The target was a bacterial peptidoglycan binding-like domain-containing protein.

Target sequence: MKEDGLAGEVTRAKLNNAYNTRSSAKVNNSWVARLQAACNAQGFSNQTVDGIAGKNTLAGCPTCRIGARGDITKLIQERLNNLGYDCGSVDGIFGGKTETAVKACQEAHELQADGVVGQNTWRVLLGL

Starting nanobody, numbered sequentially along the chain: EVQLVESGGGLVQAGGSLRLSCVASGITISDDIMAWYRQPPGNERDWVATILGGSTYYADSVKGRFTVSRDNAKNTLYLQMNSLEPEDTATYYCWDIDNDIWGQGTLVTVSS

Predicted structure:
């Protein structure tokens, strides 16, 4: 089963519709450049800051989960909000609302909905 | 109308220097993420350099030879190119990444 525990077909259809609407939106190059720079600044990578997501960008993204804070968390929140997974304010604090948004994004993309932004979730956020 | 206009290209001998300018009109670029790209004849555009806030980033092929900077009073992005090699021959473009606007390009030809 691609989805489990949801309230039924109407709920799954709403998630699929949100995903389809968001799948036509291209990742913003400015967001990518800021992410590349932030990953470099925090010591997770030493990659080009070219505004174009690729394998090196993905490899440089750290695992983020509840309790994380900083510029990379802000970037996660911005991207989730742009994709329609409401994080509330972009405060750079990975709290419960951000975790819930990550789980919703994960379910819509057939990932394990653990609320942890690992490599598979980063691939979705990067549009890869 | 918003425009980026590059200038400063031309013919130069290997080992020489050029300074490219990218003048913006219709927008203020002082806080924007700006980049230089180049397109060698018959090839795709390659990334050259990015300026982001107070930080600069360079492709390995130009590191130590090229310097990106900007003059906010003139609303202009610069690329200082030193120790030019024939492999630097390309049309050079500036890109305002925040506004997704490209200039028209300026041709640099480096002869041996």
């Amino acid at each position: 089963m691609k989805e489990d525990g949801l309230a039924g077909e109407v709920t799954r259809a709403k998630l699929n519709n949100a995903y389809n609407t968001r799948s036509s939106a291209k990742v913003n190059n400015s967001w990518v450049a800021r992410l590349q720079a932030a990953c470099n600044a925090q010591g997770f990578s030493n990659q080009t800051v070219d505004g174009i997501a690729g394998k090196n960008t993905l490899a440089g993204c750290p695992t983020c989960r509840i309790g994380a804070r900083g510029d990379i968390t802000k970037l996660i929140q911005e991207r989730l909000n742009n994709l329609g997974y409401d994080c509330g304010s972009v405060d750079g604090i990975f709290g419960g609302k951000t975790e819930t948004a990550v789980k919703a994004c994960q379910e819509a993309h057939e990932l394990q909905a653990d609320g942890v932004v690992g490599q598979n979730t980063w691939r979705v956020l990067l549009g890869l | 109308e918003v425009q980026l206009v590059e200038s400063g290209g031309g013919l130069v001998q290997a080992g020489g220097s050029l300074r490219l300018s990218c003048v913006a009109s219709g927008i203020t670029i002082s806080d924007d993420i700006m980049a230089w790209y180049r397109q060698p004849p018959g090839n795709e555009r390659d990334w050259v350099a990015t300026i982001l806030g107070g930080s600069t980033y360079y492709a390995d092929s130009v590191k130590g030879r090229f310097t990106v900077s900007r003059d906010n009073a003139k609303n202009t992005l610069y690329l200082q190119m030193n120790s030019l090699e024939p492999e630097d021959t390309a049309t050079y473009y500036c890109w305002d990444i925040d506004n997704d606007i490209w200039g028209q390009g300026t041709l640099v030809t480096v002869s041996s």

All structures and effects on binding were predicted by computer rather than measured.

## Variant 1: I97->Y

In the binder's CDR3, I97 lay against target N29. The change I97->Y was predicted to be strongly affinity-reducing. The variant had no reliable binding pose, so its contacts were unknown, but a large, rigid ring may have needed more room than the site offered.

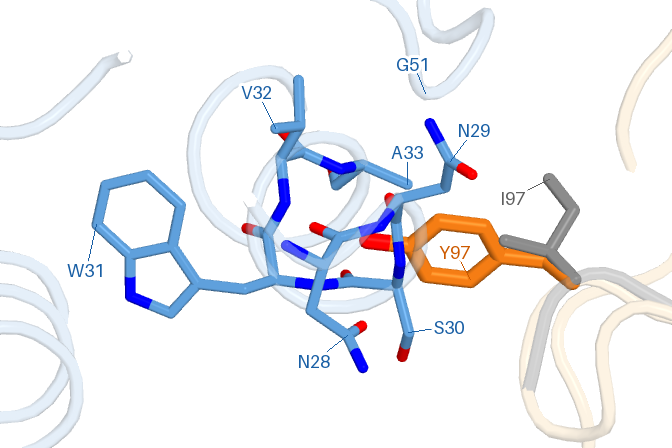
Close-up of I97->Y laid onto the earlier pose near target N29 and S30, with the old side chain gray, the new one orange and target residues blue. Each close-up shows one of several predicted models, with close polar atoms joined by dashes; the text counts only contacts that most of the models share.

## Variant 2: I33->F

I33, in the binder's CDR1, rested on A33 in a target helix. Following I33->F, the modelled complex was much less stable. No convincing pose emerged. Alanine lets a partner come close to the helix backbone, and a phenyl ring probably obstructed that approach.

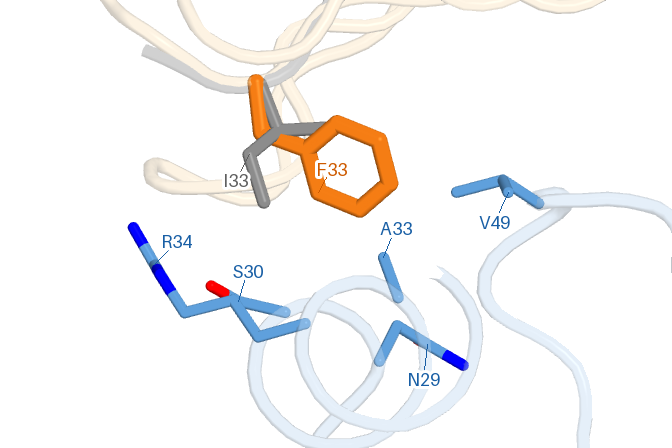
I33->F laid onto the earlier pose, with target S30, A33 and R34.

## Variant 3: I97->L

Back in CDR3, I97->L replaced the isoleucine touching target N29 with its isomer. This likely made the nanobody a tighter binder than the baseline. L97 kept the N29 contact and also reached target S30. Moving the branch one carbon away from the backbone apparently gave a better fit to the helix at the same volume. This variant became the baseline.

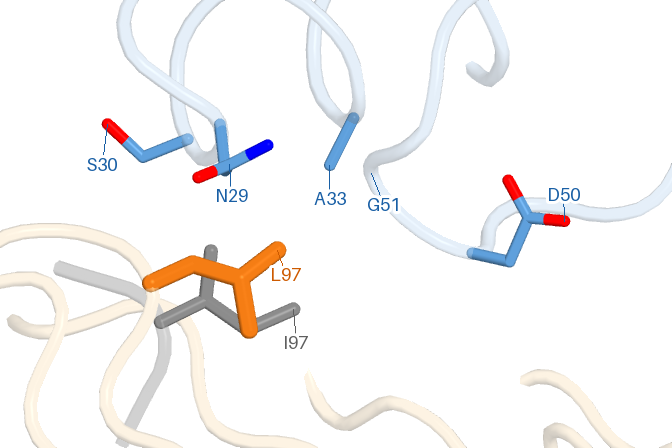
I97->L beside target N29 and S30.

## Variant 4: Y57->M

The binder's Y57, in CDR2, covered V49 in a target loop. The complex bearing Y57->M was likely far looser than the baseline complex. Its pose was uncertain. Methionine is hydrophobic, but its flexible chain may have been a poor substitute for a flat ring against the valine.

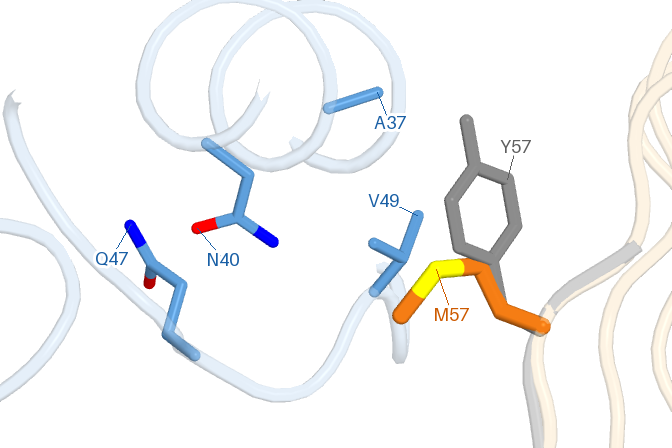
Y57->M laid onto the earlier pose, near target A37, Q47 and V49.

## Variant 5: L52->V

In the baseline, CDR2 residue L52 leaned on target A33 and R34. Shortening it with L52->V was classed as affinity-reducing in the prediction. V52 lost both contacts and only grazed target V49, suggesting that it was too short to reach the helix.

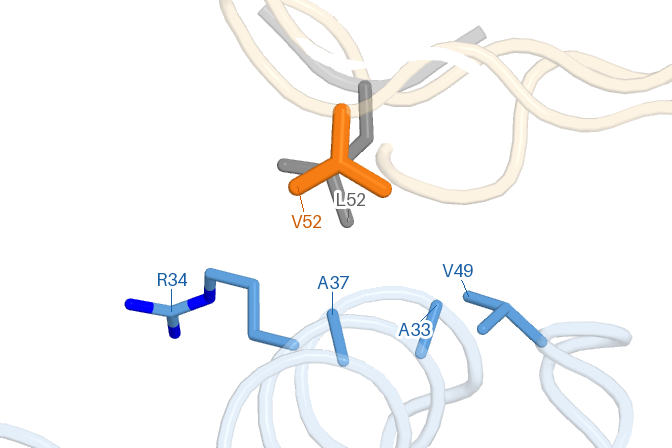
L52->V among target A33, R34, A37 and V49.

## Variant 6: L97->R

L97->R put a long, positively charged side chain where leucine had met target N29 and S30. Following this change, the complex was predicted to be much less stable.

The binder shifted its pose. R97 hydrogen-bonded to target N29 and the backbone of D50 and G51, and packed against N29, D50 and I52. Binder I33 and D98 gained contacts with N29, as did W95 with D50. However, binder I33 left target A33 and R34, and framework Y37 lost its hydrogen bond to the D50 backbone. The new interactions apparently did not repay the disturbance to the original fit.

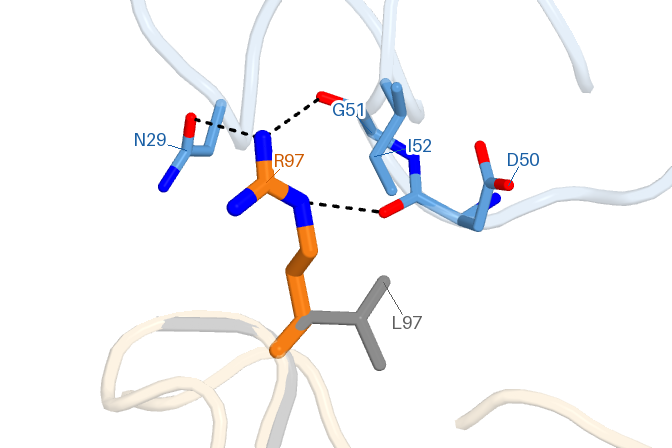
L97->R with target N29, D50, G51 and I52, the old binder laid onto the new pose.

## Variant 7: Y57->L

Y57->L exchanged the CDR2 ring over target V49 for a branched aliphatic group. It likely made the nanobody a far looser binder than the baseline. No pose could be assigned with confidence. As with methionine, hydrophobicity alone seemed unable to replace the shape or reach of tyrosine.

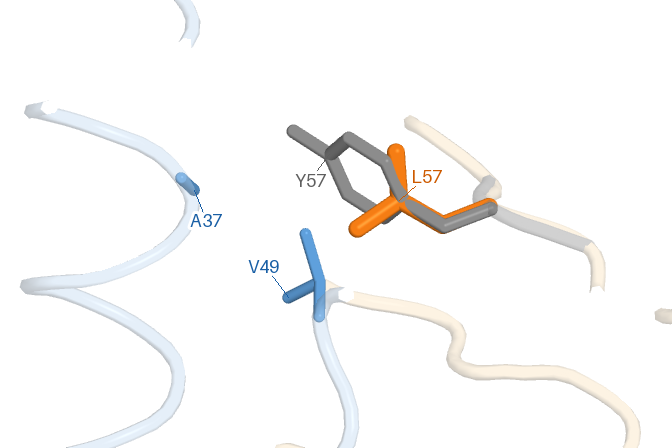
Y57->L laid onto the earlier pose, with target A37 and V49.

## Variant 8: L97->F

The leucine against target N29 and S30 became aromatic in L97->F. The resulting complex was likely much looser than with the baseline, and its arrangement was unresolved. Since phenylalanine lacks a hydroxyl, the ring itself was probably also the trouble with tyrosine here.

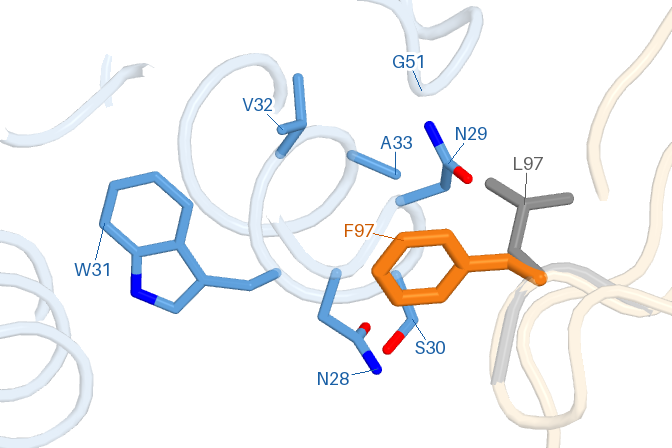
L97->F laid onto the earlier pose, near target N29, S30 and A33.

## Variant 9: Y57->S

Y57->S kept a hydroxyl in CDR2 but removed the ring that lay on target V49. Its predicted classification was strongly affinity-reducing. There was no dependable pose to inspect, though serine would presumably leave the valine uncovered and could not place its hydroxyl where tyrosine's had been.

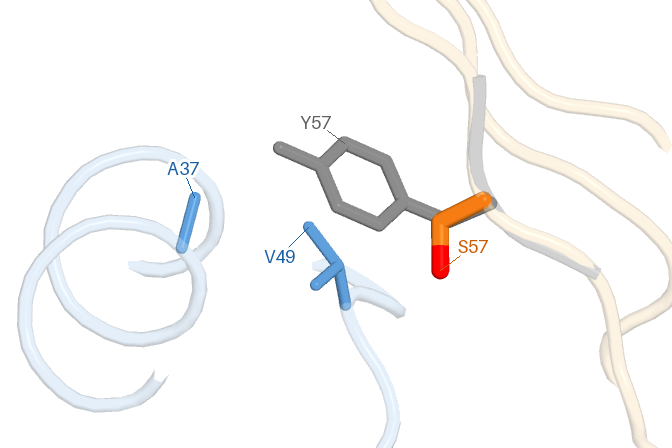
Y57->S laid onto the earlier pose, beside target A37 and V49.

## Variant 10: L52->Y

L52->Y enlarged the CDR2 side chain touching target A33 and R34. The modelled complex was about as stable as before. Y52 held on to R34 and traded A33 for A37, one turn along the target helix. The site seemed to require reach while leaving room for a ring. With no clear gain, the baseline kept leucine.

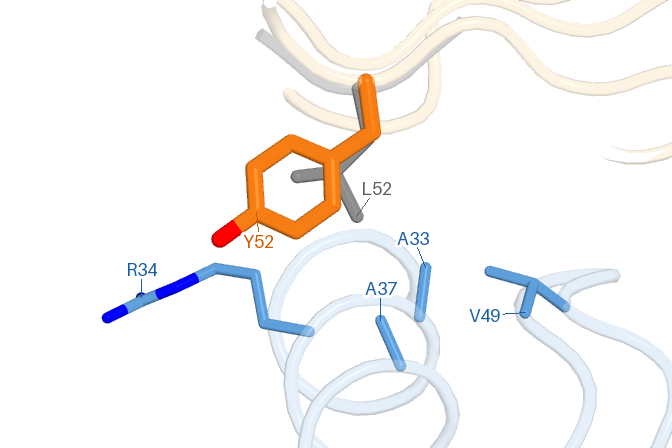
L52->Y alongside target A33, R34 and A37.

## Variant 11: T50->P

The binder's T50, in CDR2, hydrogen-bonded to the backbone of target V49. T50->P likely made it a much looser binder than the baseline, and no credible pose was found. Proline has neither a hydroxyl nor a backbone NH, so it could have both removed that bond and distorted the binder's strand.

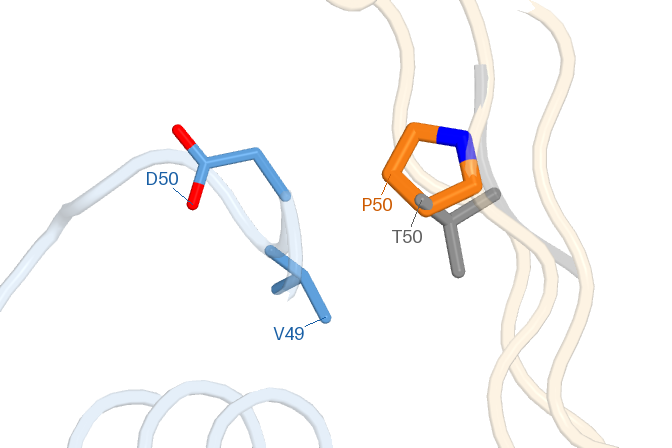
T50->P laid onto the earlier pose, next to target V49 and D50.

## Variant 12: I33->Q

By now, binder I33 contacted target S30, A33 and R34. With the longer, polar side chain of I33->Q, the complex was likely far looser than with the baseline. The prediction did not settle on a pose. Like phenylalanine, glutamine extends farther than isoleucine and lacks its branch near the backbone, which may have suited this close approach poorly.

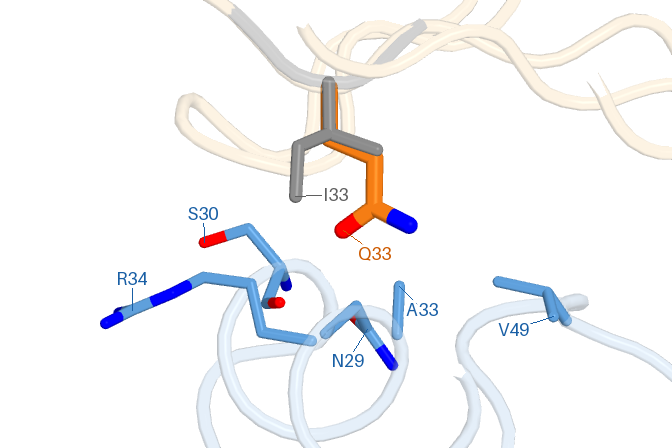
I33->Q laid onto the earlier pose, with target S30, A33 and R34.

## Variant 13: D98->Y

D98, in the binder's CDR3, sat against target S30 and hydrogen-bonded to it. D98->Y was computed to be strongly affinity-reducing, with no trustworthy pose. A short carboxylate is a good acceptor near the start of a helix, where S30 lies, and tyrosine probably could not reproduce that geometry.

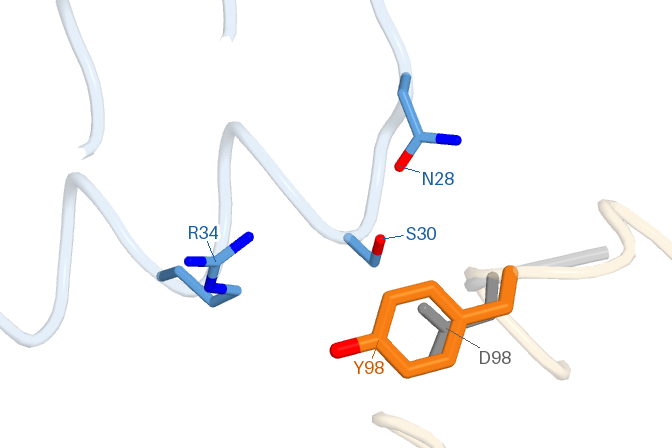
D98->Y laid onto the earlier pose, near target N28, S30 and R34.

## Variant 14: L97->H

L97->H offered target N29 and S30 a small polar ring in place of the leucine they had touched. The predicted complex was much less stable afterward, and the binder's placement was unclear. Histidine thus behaved like tyrosine and phenylalanine, suggesting that flat rings fitted badly whatever their polarity.

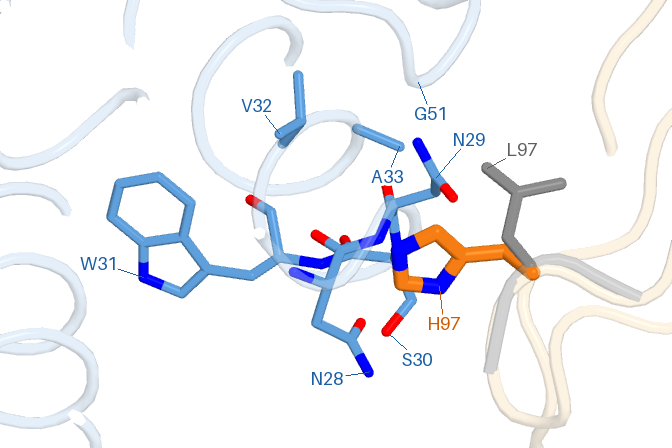
L97->H laid onto the earlier pose, beside target N29, S30 and A33.

## Variant 15: I33->T

I33->T put a smaller, hydroxyl-bearing residue in CDR1, where isoleucine had touched target S30, A33 and R34. This likely made the nanobody a tighter binder than the baseline.

T33 gave up A33 and R34 but stayed against S30 and formed a hydrogen bond with it. The backbone of binder D98 also gained a hydrogen bond to target N28. Threonine retains isoleucine's branch near the backbone, so it plausibly supplied a polar partner for the serine without crowding the helix. This became the baseline, carrying T33 and L97.

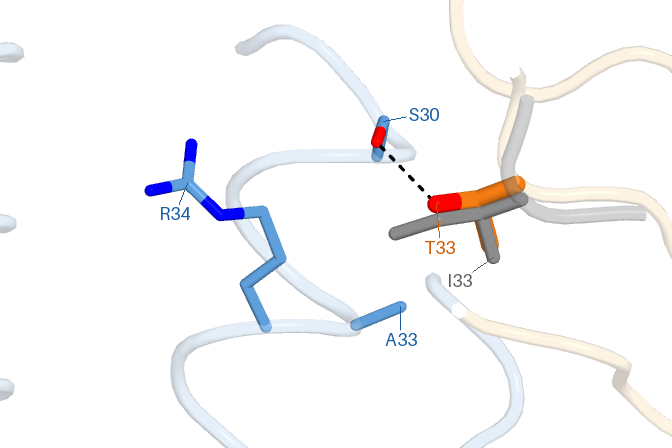
I33->T facing target S30, A33 and R34.

## Variant 16: W95->S

The binder's W95, in CDR3, lay across target N29 and I52. The complex bearing W95->S was likely far looser than the baseline complex. S95 made no consistent contact with the target, and binder Y37 also lost touch with target I52. The broad indole probably both bridged the target's helix and loop and supported the neighboring packing.

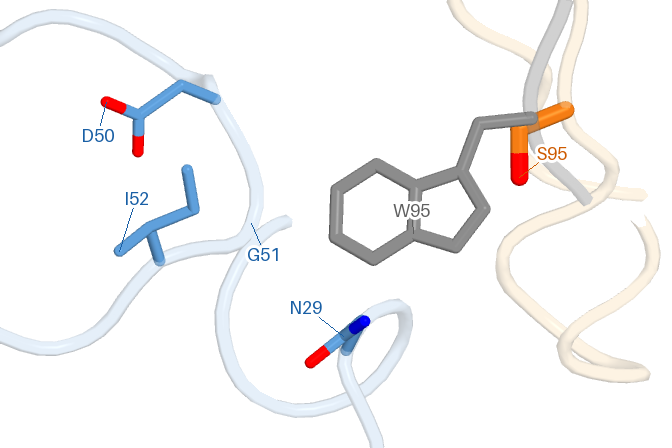
W95->S near target N29, D50, G51 and I52.

## Variant 17: D98->G

Binder D98 now hydrogen-bonded to target N28 through its backbone, besides bonding to and touching S30. Removing its side chain with D98->G was predicted to be strongly affinity-reducing. No firm pose remained. Glycine adds no bulk, so the loss of aspartate's interaction with S30 was a plausible cause shared with the tyrosine variant; extra loop flexibility may have contributed here.

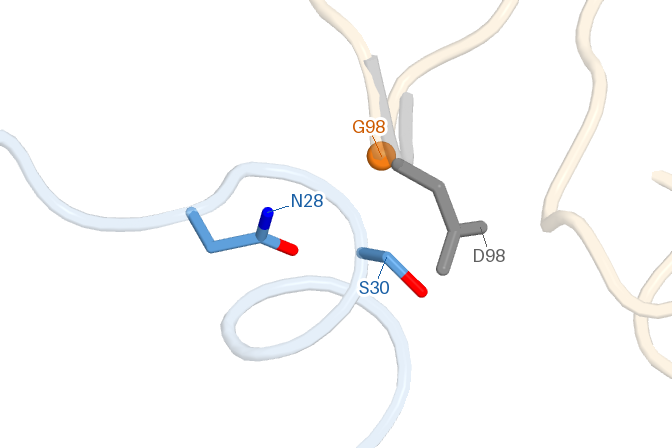
D98->G laid onto the earlier pose, with target N28 and S30.

## Variant 18: L97->I

In this baseline, binder L97 packed against target N29 and S30 and shared a backbone-to-backbone hydrogen bond with S30. Following L97->I, which restored the starting residue, the modelled complex was much less stable, and its pose was unreliable. The direction agreed with the earlier preference for leucine, perhaps because branching near the backbone hindered the close approach. The contacts did not explain why isoleucine had supported a pose alongside binder I33 but not T33.

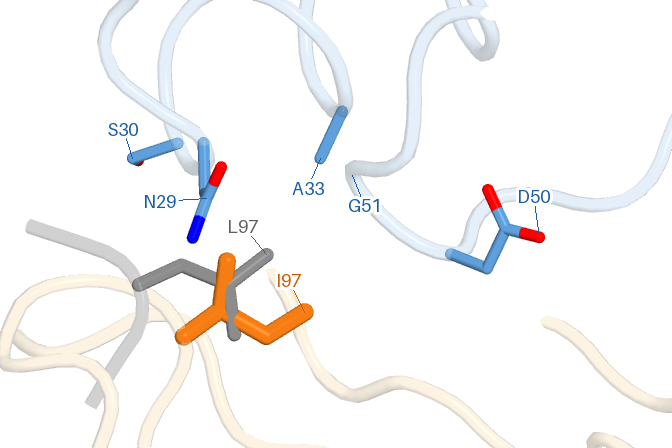
L97->I near target N29, S30 and A33.

## Variant 19: L97->Q

L97->Q placed a flexible amide side chain where leucine had fitted against target N29 and S30. It likely made the nanobody a far looser binder than the baseline, with no well-defined pose. Although both target residues are polar, this spot seemed to favor a compact nonpolar shape over added hydrogen-bonding groups.

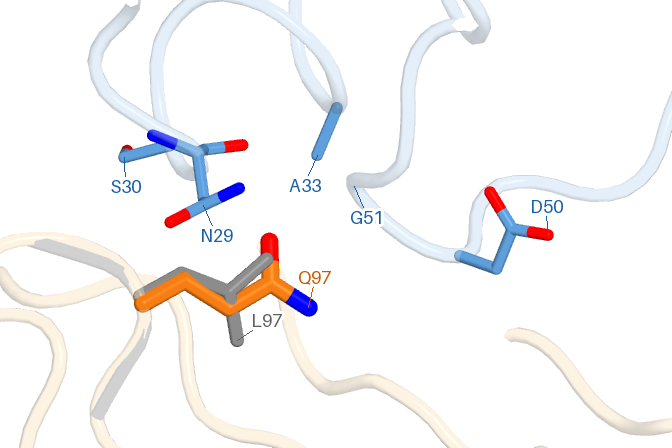
L97->Q laid onto the earlier pose, with target N29, S30 and A33.

## What the target favors

The best design was variant 15, carrying I97->L and I33->T. It had a confidently modelled interface and was predicted to bind far better than the starting nanobody.

Final sequence: EVQLVESGGGLVQAGGSLRLSCVASGITISDDTMAWYRQPPGNERDWVATILGGSTYYADSVKGRFTVSRDNAKNTLYLQMNSLEPEDTATYYCWDLDNDIWGQGTLVTVSS

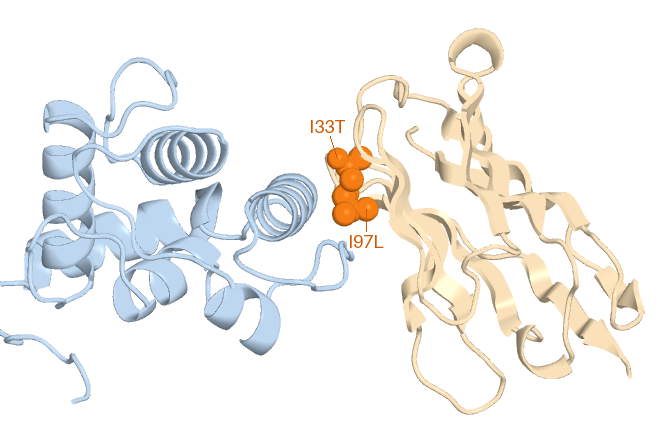
The whole final complex, with the target pale blue, the binder pale orange and the side chains that differ from the start as orange spheres.

Around target N28, N29 and S30, the predictions favored a close fit with short hydrogen bonds. On the binder, that meant a small, branched hydroxyl side chain at 33, leucine at 97 and aspartate at 98, all meeting S30. Tryptophan at 95 spanned target N29 and I52. Farther along the helix, binder position 52 needed enough length to reach target R34, and leucine and tyrosine served about equally.

At the target loop from T48 to I52, the predictions favored binder Y57 over V49 and binder T50 bonded to the V49 backbone. Framework Y37 bonded to the target D50 backbone and touched I52, framework W47 covered target T48 to D50, and CDR3 D100 formed a salt bridge with target K26. Those three binder residues were never changed, so their importance was inferred from contacts alone.

The predictions argued against rings, long polar chains or isoleucine at binder position 97, phenylalanine or glutamine at 33, proline at 50 and shortening at 52. They also favored leaving the aromatic rings at 57 and 95 and the carboxylate at 98 in place.